Substitutions in an antibody Fv against a Cytophagales HMA domain-containing protein

The surface that the binder covered was a face of β-strands with hydrophobic and basic side chains, bordered by an acidic loop, the edge of a helix and the C-terminal tail. It belonged to an HMA domain-containing protein from Cytophagales, and the binder was an antibody Fv. All structures and outcomes here were computational: a predicted interface, not an assay, decided each verdict.

Target sequence: MSIILFVTNIQHSDLEMLGAVLGDIPGVVKWTIDLEDCDHVLRIVGNGVCSDMLQGKLNEAGFTCRRMLDS

Starting design: VH: EVQLQQSGAELVKPGASVKLSCKASGYISKYGYFHWVKQRPGRGLEWIGRINTRTGDTKYNLKFKSKATLTVDKPSSTAYMQLSSLTSEDSAVYYCAREDYTDESYNLYWGQGTTLTVSS VL: QAVVTQESALTTSPGETVTLTCRSSTGIDPYLSEPNWVQEKPRHLFTGLIGGFGSRVPGVPARFSGSLIGNKAALTITGAQTEDEAIYFCALRTNSRYVFGGGTKLTVL

Predicted starting complex, target first:
């Protein structure tokens, strides 16, 4: 299992669509979003999920996101 | 793992202010929060607020918004909480806790607590 | 504002399995909320046990496990030990804010 973090522009009104997008991605086990964080951090728990593929799918759905790089 | 060392016990008079500190050591990612929590006997835990260590952004429990001010010194990895206009209701043990977005466990790591006594 | 409710006290015996529960008055939002579990031992010793997604904090004994069923979070201790006598707080994280339950005092006799 791995943790993937994105900085996003996601808003409360986007949550239903976000759930539908992530629910269609094999290997996404669970996700949460912090809408009161200044970066609207999306946290994804994945099993064999590529972060570049996740970002691409989210971008295609109209969400602006980029990886949070650690350190 | 992260370890949090809080400042020592404080005995202060009503109406004064006090500044409590919480120093983090060990591996500290820049992505996360310091949280502050109040504990009075028999009253459980009350979340006071948190500060983003990277951006300095703060959020407060409305109950504490005029009481507490959170700051952070990034070079020393030290969080501070100032409590103003102290009353006997502010006598408590205050904890800091660290939360790191990049930690797979994503748990709160707790300091040892600072006892504040407000007495005439 | 959410109210987080826990059992006030539970009693178990060494070797028994015990489950502590945590419920939010507004429910546990599947997208925004993550329940956590924290142990308080005497002299204000607070230790995180279970974090987001039910992850056990490194160093926490394997007998502690977290689960989420509907709007309830659960902490299960499989094979309780005498040192597990403590107060256990549910900490509901929503949008980087926390609401704590009142704590469950676990007695191990």
């Amino acid at each position: 299992m791995s943790i993937i973090l994105f900085v996003t522009n996601i808003q409360h009104s986007d949550l239903e669509m976000l759930g539908a997008v992530l629910g269609d991605i094999p290997g996404v086990v669970k996700w949460t979003i912090d809408l009161e964080d200044c970066d609207h951090v999306l946290r994804i728990v994945g099993n064999g999920v590529c972060s570049d593929m996740l970002q691409g799918k989210l971008n295609e759905a109209g969400f602006t996101c980029r990886r949070m790089l650690d350190s | 793992e992260v370890q949090l060392q809080q400042s020592g016990a404080e005995l202060v008079k009503p109406g004064a202010s006090v500044k409590l500190s919480c120093k983090a050591s060990g591996y500290i990612s820049k992505y996360g929060y310091f949280h502050w929590v109040k504990q009075r006997p028999g009253r459980g835990l009350e979340w006071i607020g948190r500060i983003n260590t990277r951006t300095g952004d703060t959020k407060y429990n409305l109950k504490f918004k005029s009481k507490a001010t959170l700051t952070v010194d990034k070079p020393s990895s030290t969080a501070y909480m100032q409590l103003s206009s102290l009353t006997s209701e502010d006598s408590a043990v205050y904890y800091c806790a660290r939360e790191d977005y990049t930690d797979e466990s994503y748990n709160l790591y707790w300091g040892q607590g600072t006892t504040l006594t407000v007495s005439s | 504002q959410a109210v987080v409710t826990q059992e006030s006290a539970l009693t178990t015996s060494p070797g028994e399995t015990v489950t502590l529960t945590c419920r939010s008055s507004t429910g546990i939002d599947p997208y925004l909320s993550e329940p956590n579990w924290v142990q308080e031992k005497p002299r204000h010793l607070f230790t995180g046990l279970i974090g987001g997604f039910g992850s056990r904090v490194p160093g926490v004994p394997a007998r502690f496990s977290g689960s989420l069923i509907g709007n309830k979070a659960a902490l299960t201790i499989t094979g309780a030990q005498t040192e597990d006598e403590a107060i256990y707080f549910c900490a509901l994280r929503t949008n980087s804010r926390y609401v704590f339950g009142g704590g469950t005092k676990l007695t191990v006799l």

Binder residues carry H: for the heavy chain or L: for the light chain, and residues without a prefix belong to the target. Numbering is sequential along each chain rather than by an antibody scheme.

At the start, CDR-H1 reached the tail at M68 to D70, and CDR-H2 and CDR-L3 met the acidic loop between D34 and D39. CDR-H3 and CDR-L2 lay on the strands around R43, while CDR-L1 extended to L15 in the helix. Each step altered the running best and was compared with it.

Step 1. The H:Y33L and L:N95G variant was predicted to bind less strongly than the running best. H:Y33 in CDR-H1 had hydrogen-bonded to D37, and L:N95 in CDR-L3 to the backbone of L35. Neither leucine nor glycine has a polar side chain, and both only grazed the loop. A new salt bridge from H:R50 to D37 apparently did not compensate, and the cost could not be divided between the substitutions.

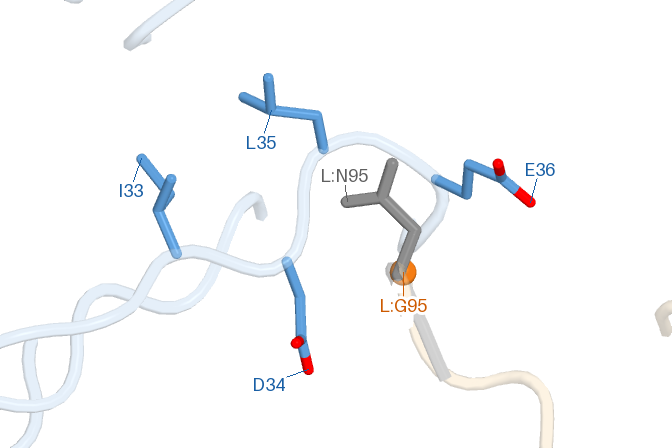
L:N95G beside I33, D34, L35 and E36, with the old side chain in gray, the new one in orange and target residues in blue. Each close-up shows one of several predicted models, with close polar atoms joined by dashes; the description keeps to bonds found in a majority of the models.

Step 2. Predicted binding with L:R93Y worsened sharply. L:R93 in CDR-L3 had formed a salt bridge with D34, and with tyrosine there the binder could not be placed reliably. Losing a positive charge beside the acidic loop was a likely cause, though the ring may also have fitted poorly.

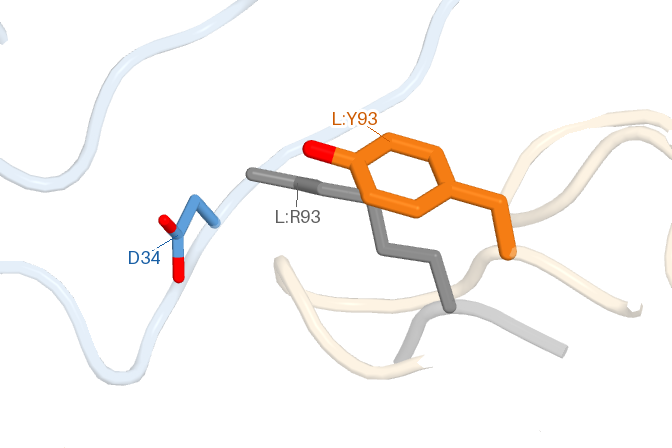
L:R93Y near D34.

Step 3. When H:S29F and L:R93Y were introduced together, modelled binding weakened greatly. The phenylalanine removed a CDR-H1 hydroxyl that had hydrogen-bonded to D70, and the arginine facing D34 was gone again. No dependable complex emerged. Since L:R93Y alone had done the same, the effect of H:S29F stayed unknown.

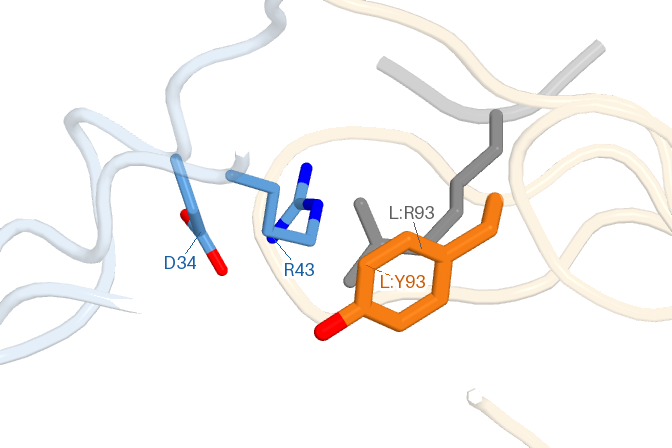
L:R93Y with D34 and R43.

Step 4. For the variant with L:R93Y and L:T94S, the interface was computed to bind far worse. L:T94 had made no consistent contact with the target, and trimming it to serine did not rescue the neighboring tyrosine. The pose was uncertain, as in both earlier variants lacking the salt bridge to D34.

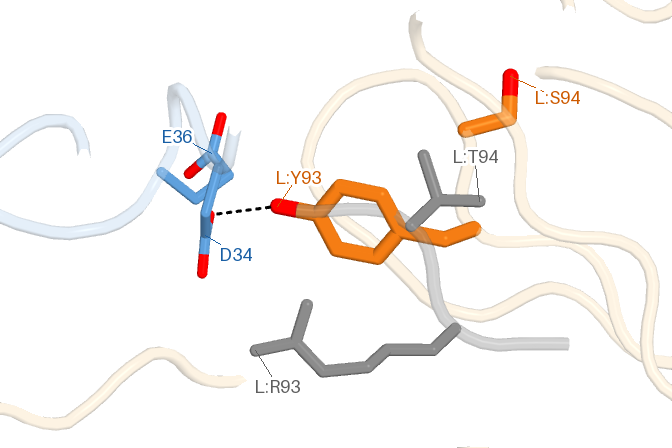
L:R93Y and L:T94S with D34 and E36.

Step 5. Introducing L:L32I gave looser predicted binding. The CDR-L1 leucine had rested against L15, I33 and L35, whereas isoleucine reached only L35. The two are equally large and similarly hydrophobic, so branching nearer the backbone probably left this patch less well filled.

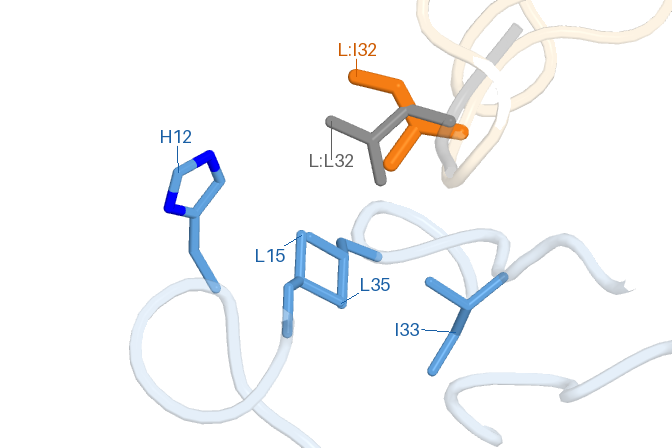
L:L32I with H12, L15, I33 and L35.

Step 6. H:Y33D was predicted to impair binding. It replaced the tyrosine that hydrogen-bonded to D37 with a short, negative side chain, and the resulting pose was unreliable. Lost reach and repulsion from the acidic loop were both plausible reasons.

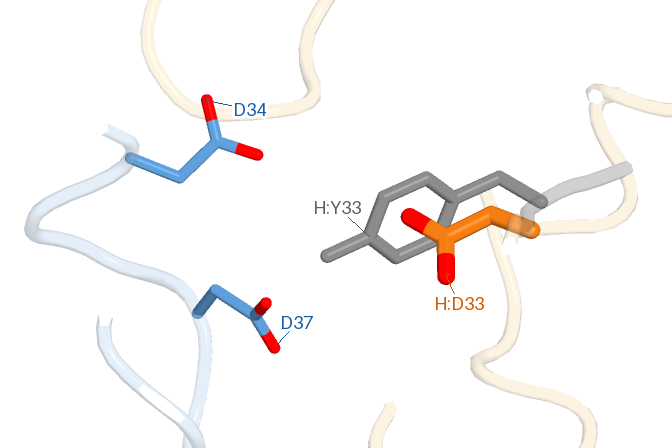
H:Y33D near D34 and D37.

Step 7. The L:N95Q variant was expected to bind about as strongly as the running best, which was retained. Glutamine gave up the hydrogen bond to the L35 backbone but lay along D34, L35 and E36, while H:Y101 lost contact with M68. That hydrogen bond thus seemed dispensable when a longer amide covered the loop.

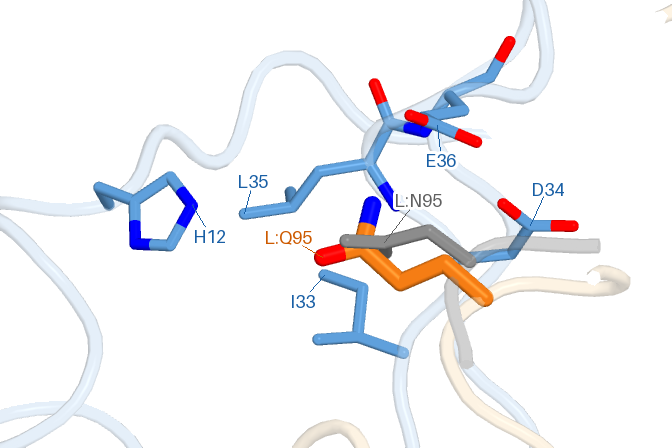
L:N95Q with H12 and I33 to E36.

Step 8. Modelled binding with L:Y31S worsened. Serine at this CDR-L1 position kept the contact with W31 and the backbone-to-backbone hydrogen bond with I33, but no longer reached L15. H:Y101 gained a hydrogen bond to D34. As in step 5, the decline came with less cover over L15, suggesting that burying this leucine mattered.

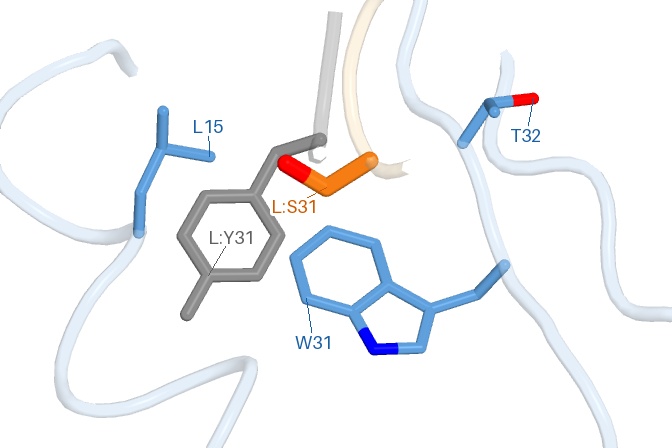
L:Y31S with L15, W31 and T32.

Step 9. When L:R97N was introduced, predicted binding stayed about the same, and the arginine was kept. Its salt bridge from CDR-L3 to E36 became a hydrogen bond from asparagine. A neutral donor appeared sufficient for E36, so not every charge pair on this loop seemed essential.

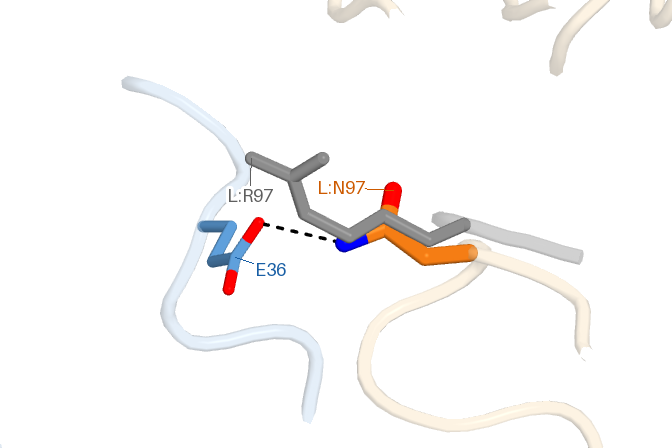
L:R97N beside E36.

Step 10. For the L:N95G variant, the interface was predicted to bind far worse. The asparagine had touched E36 and bonded to the L35 backbone, and glycine left no trustworthy pose. Because glutamine had been tolerated, missing bulk or added loop flexibility seemed likelier causes than the lost bond alone. The contacts did not explain why the same substitution had cost less alongside H:Y33L.

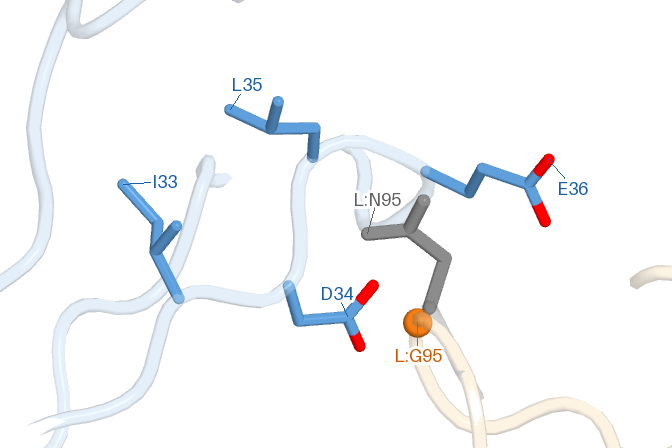
L:N95G with I33 to E36.

Step 11. Introducing H:Y31W and H:Y106E left computed binding steady, and neither was kept. In CDR-H1, tryptophan preserved the tyrosine's contacts with M68 and L69, including the hydrogen bond to the L69 backbone, but not with D70. In CDR-H3, glutamate touched I3 where tyrosine had lain against R43, and H:E104 lost its backbone hydrogen bond to R43. Both substitutions may have been neutral, or their effects may have cancelled.

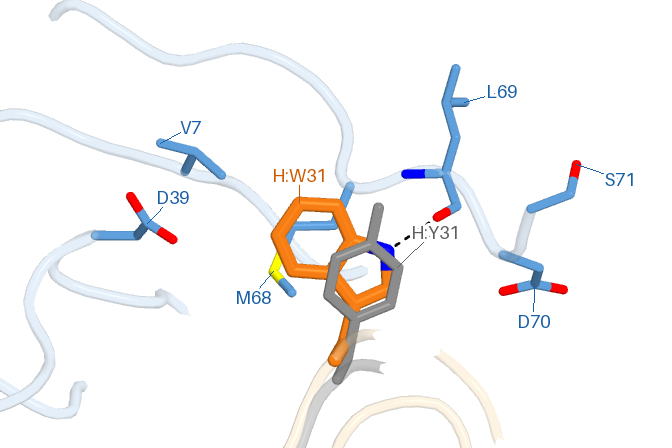
H:Y31W with V7, D39 and M68 to S71.

Step 12. L:S55W was predicted to improve binding and became part of the running best. The CDR-L2 serine had no lasting contact with the target, whereas tryptophan lay against M1, V29, K30 and V45. Its broad ring probably helped by burying nonpolar surface that serine could not reach. Other contacts shifted too: H:Y33 switched from D37 to D34, H:R54 formed a salt bridge with D37, and L:Y31 lost its backbone bond with I33.

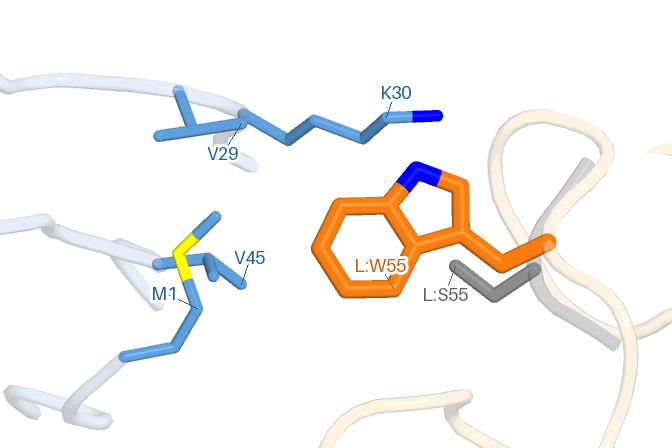
L:S55W with M1, V29, K30 and V45, the old binder laid onto the new pose.

Step 13. The L:N95G variant of this design was predicted to bind about as strongly as the running best, and asparagine stayed. Glycine gave up the hydrogen bond to L35 and only brushed D34 and E36, but the backbone of L:S96 bonded to E36. The contrast with step 10 suggested that, with L:W55 present, the interface depended less on this side chain.

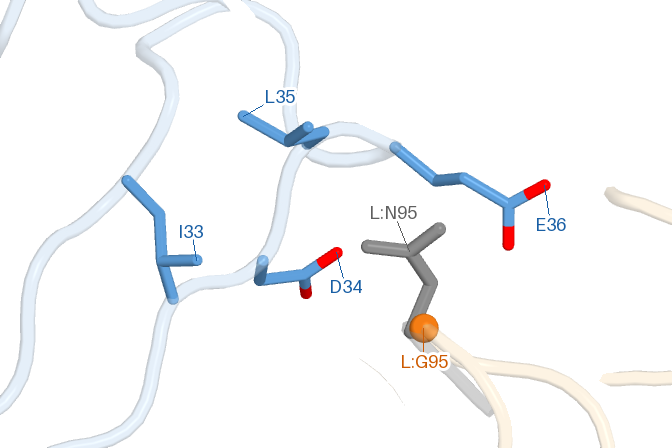
L:N95G beside I33, D34, L35 and E36.

Step 14. Predicted binding with H:Y33D and L:W55D worsened sharply. H:D33 lost the tyrosine's hydrogen bond to D34 and found no regular partner. L:D55 exchanged the tryptophan's broad contact for a salt bridge with K30. H:K59 gained salt bridges with D34 and E36, but H:N52 and H:R54 let go of D37, and H:Y101 of D34. This step alone could not separate the substitutions.

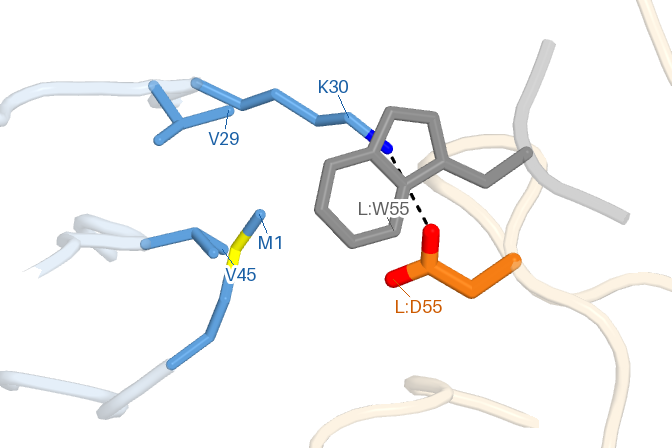
L:W55D with M1, V29, K30 and V45.

Step 15. When H:Y33D was introduced by itself, modelled binding weakened greatly. The aspartate again lost hold of D34, and the same bonds from H:N52, H:R54 and H:Y101 disappeared despite the new H:K59 salt bridges. An acid here probably unsettled the polar network around D34 and D37. It was enough to account for a large drop in step 14, leaving the cost of L:W55D unknown.

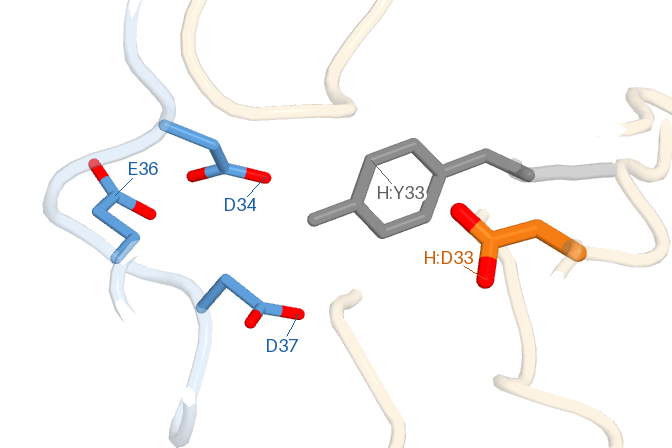
H:Y33D with D34, E36 and D37.

Step 16. For the H:D103E variant, the interface was predicted to bind better, and it became the running best. The CDR-H3 aspartate had bonded to R43 only through its backbone. Glutamate lay along I3, I4 and L5, hydrogen-bonded to the L5 backbone and formed a salt bridge with R67. The charge was unchanged, so the extra methylene's reach was the likely benefit. H:Y106 also gained a hydrogen bond to R43, and H:Y33 returned from D34 to D37.

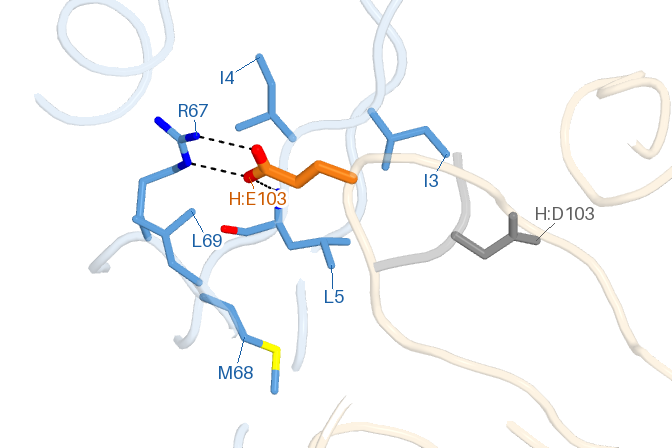
H:D103E with I3, I4, L5, R67, M68 and L69, the old binder laid onto the new pose.

Step 17. Introducing H:Y101H and L:L32M gave much looser predicted binding. H:Y101 in CDR-H3 had hydrogen-bonded to D34 while lying against V41 and M68, but the smaller, more polar histidine only bonded to R43. Methionine kept the leucine's contact with L35 and lost I33, and H:E103 slipped off I4 and L5. Both chains gave up hydrophobic contact, so neither substitution could be singled out.

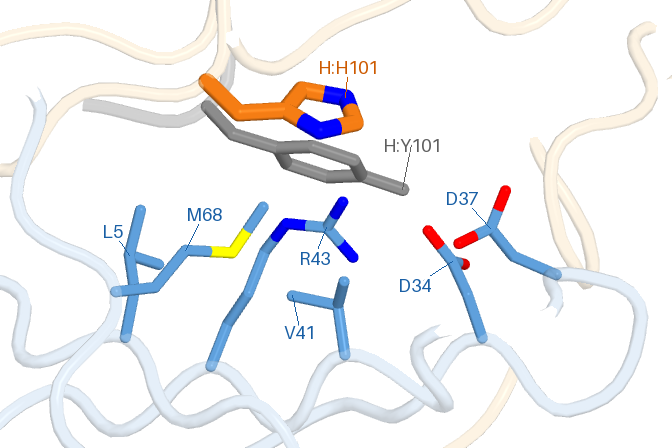
H:Y101H with L5, D34, D37, V41, R43 and M68.

Step 18. H:N52Y together with H:E99D was predicted to improve binding, and both entered the running best. In CDR-H2, asparagine had hydrogen-bonded to D37, whereas tyrosine lay against D37 and D39 and hydrogen-bonded to D39. In CDR-H3, H:E99 had no consistent contact, and aspartate only skimmed R43. H:Y101 gained contact with L5, although H:E103 lost its bond to the L5 backbone and L:W55 left M1. A ring with a hydroxyl plausibly suited the acidic loop, but neither substitution was tried alone.

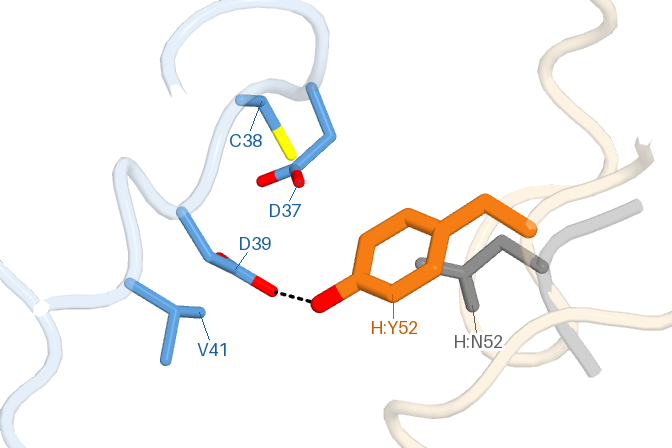
H:N52Y with D37, C38, D39 and V41.

The best design overall carried L:S55W, H:D103E, H:N52Y and H:E99D. It had a confidently modelled interface and was predicted to bind far better than the start.

Final design: VH: EVQLQQSGAELVKPGASVKLSCKASGYISKYGYFHWVKQRPGRGLEWIGRIYTRTGDTKYNLKFKSKATLTVDKPSSTAYMQLSSLTSEDSAVYYCARDDYTEESYNLYWGQGTTLTVSS VL: QAVVTQESALTTSPGETVTLTCRSSTGIDPYLSEPNWVQEKPRHLFTGLIGGFGWRVPGVPARFSGSLIGNKAALTITGAQTEDEAIYFCALRTNSRYVFGGGTKLTVL

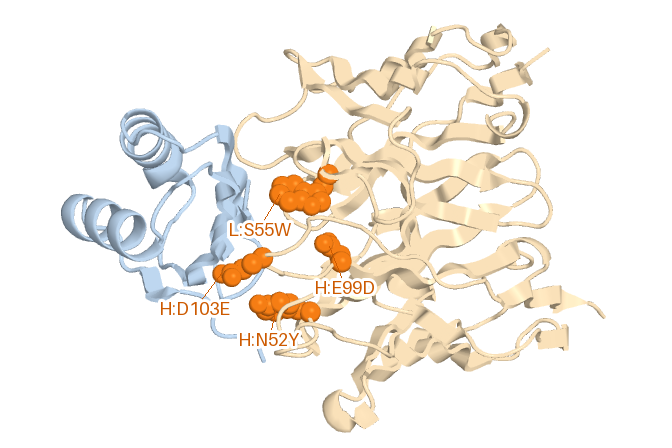
The whole final complex, with the target in pale blue, the binder in pale orange and the side chains that differ from the start as orange spheres.

On the acidic loop, the predictions favored positive charge and hydrogen-bond donors: arginine at L:93 for D34, tyrosine at H:33 for D37 and, as tested together with H:D99, tyrosine at H:52 for D39. E36 accepted either arginine or asparagine at L:97. An amide at L:95 was safer than glycine, whose cost depended on the rest of the binder.

On the strands and helix, the predictions favored side chains with reach and a fitting shape. Tryptophan at L:55 ended up against I3 and V45, and glutamate at H:103 stretched past I3 and L5 to R67. Tyrosine at L:31 and leucine at L:32 covered the patch around L15. H:Y101 spanned L5, D34, V41, R43 and M68, though it was never changed alone. The changes to avoid, by these predictions, were an acid at H:33, tyrosine in place of L:R93, and smaller or β-branched side chains that uncovered L15.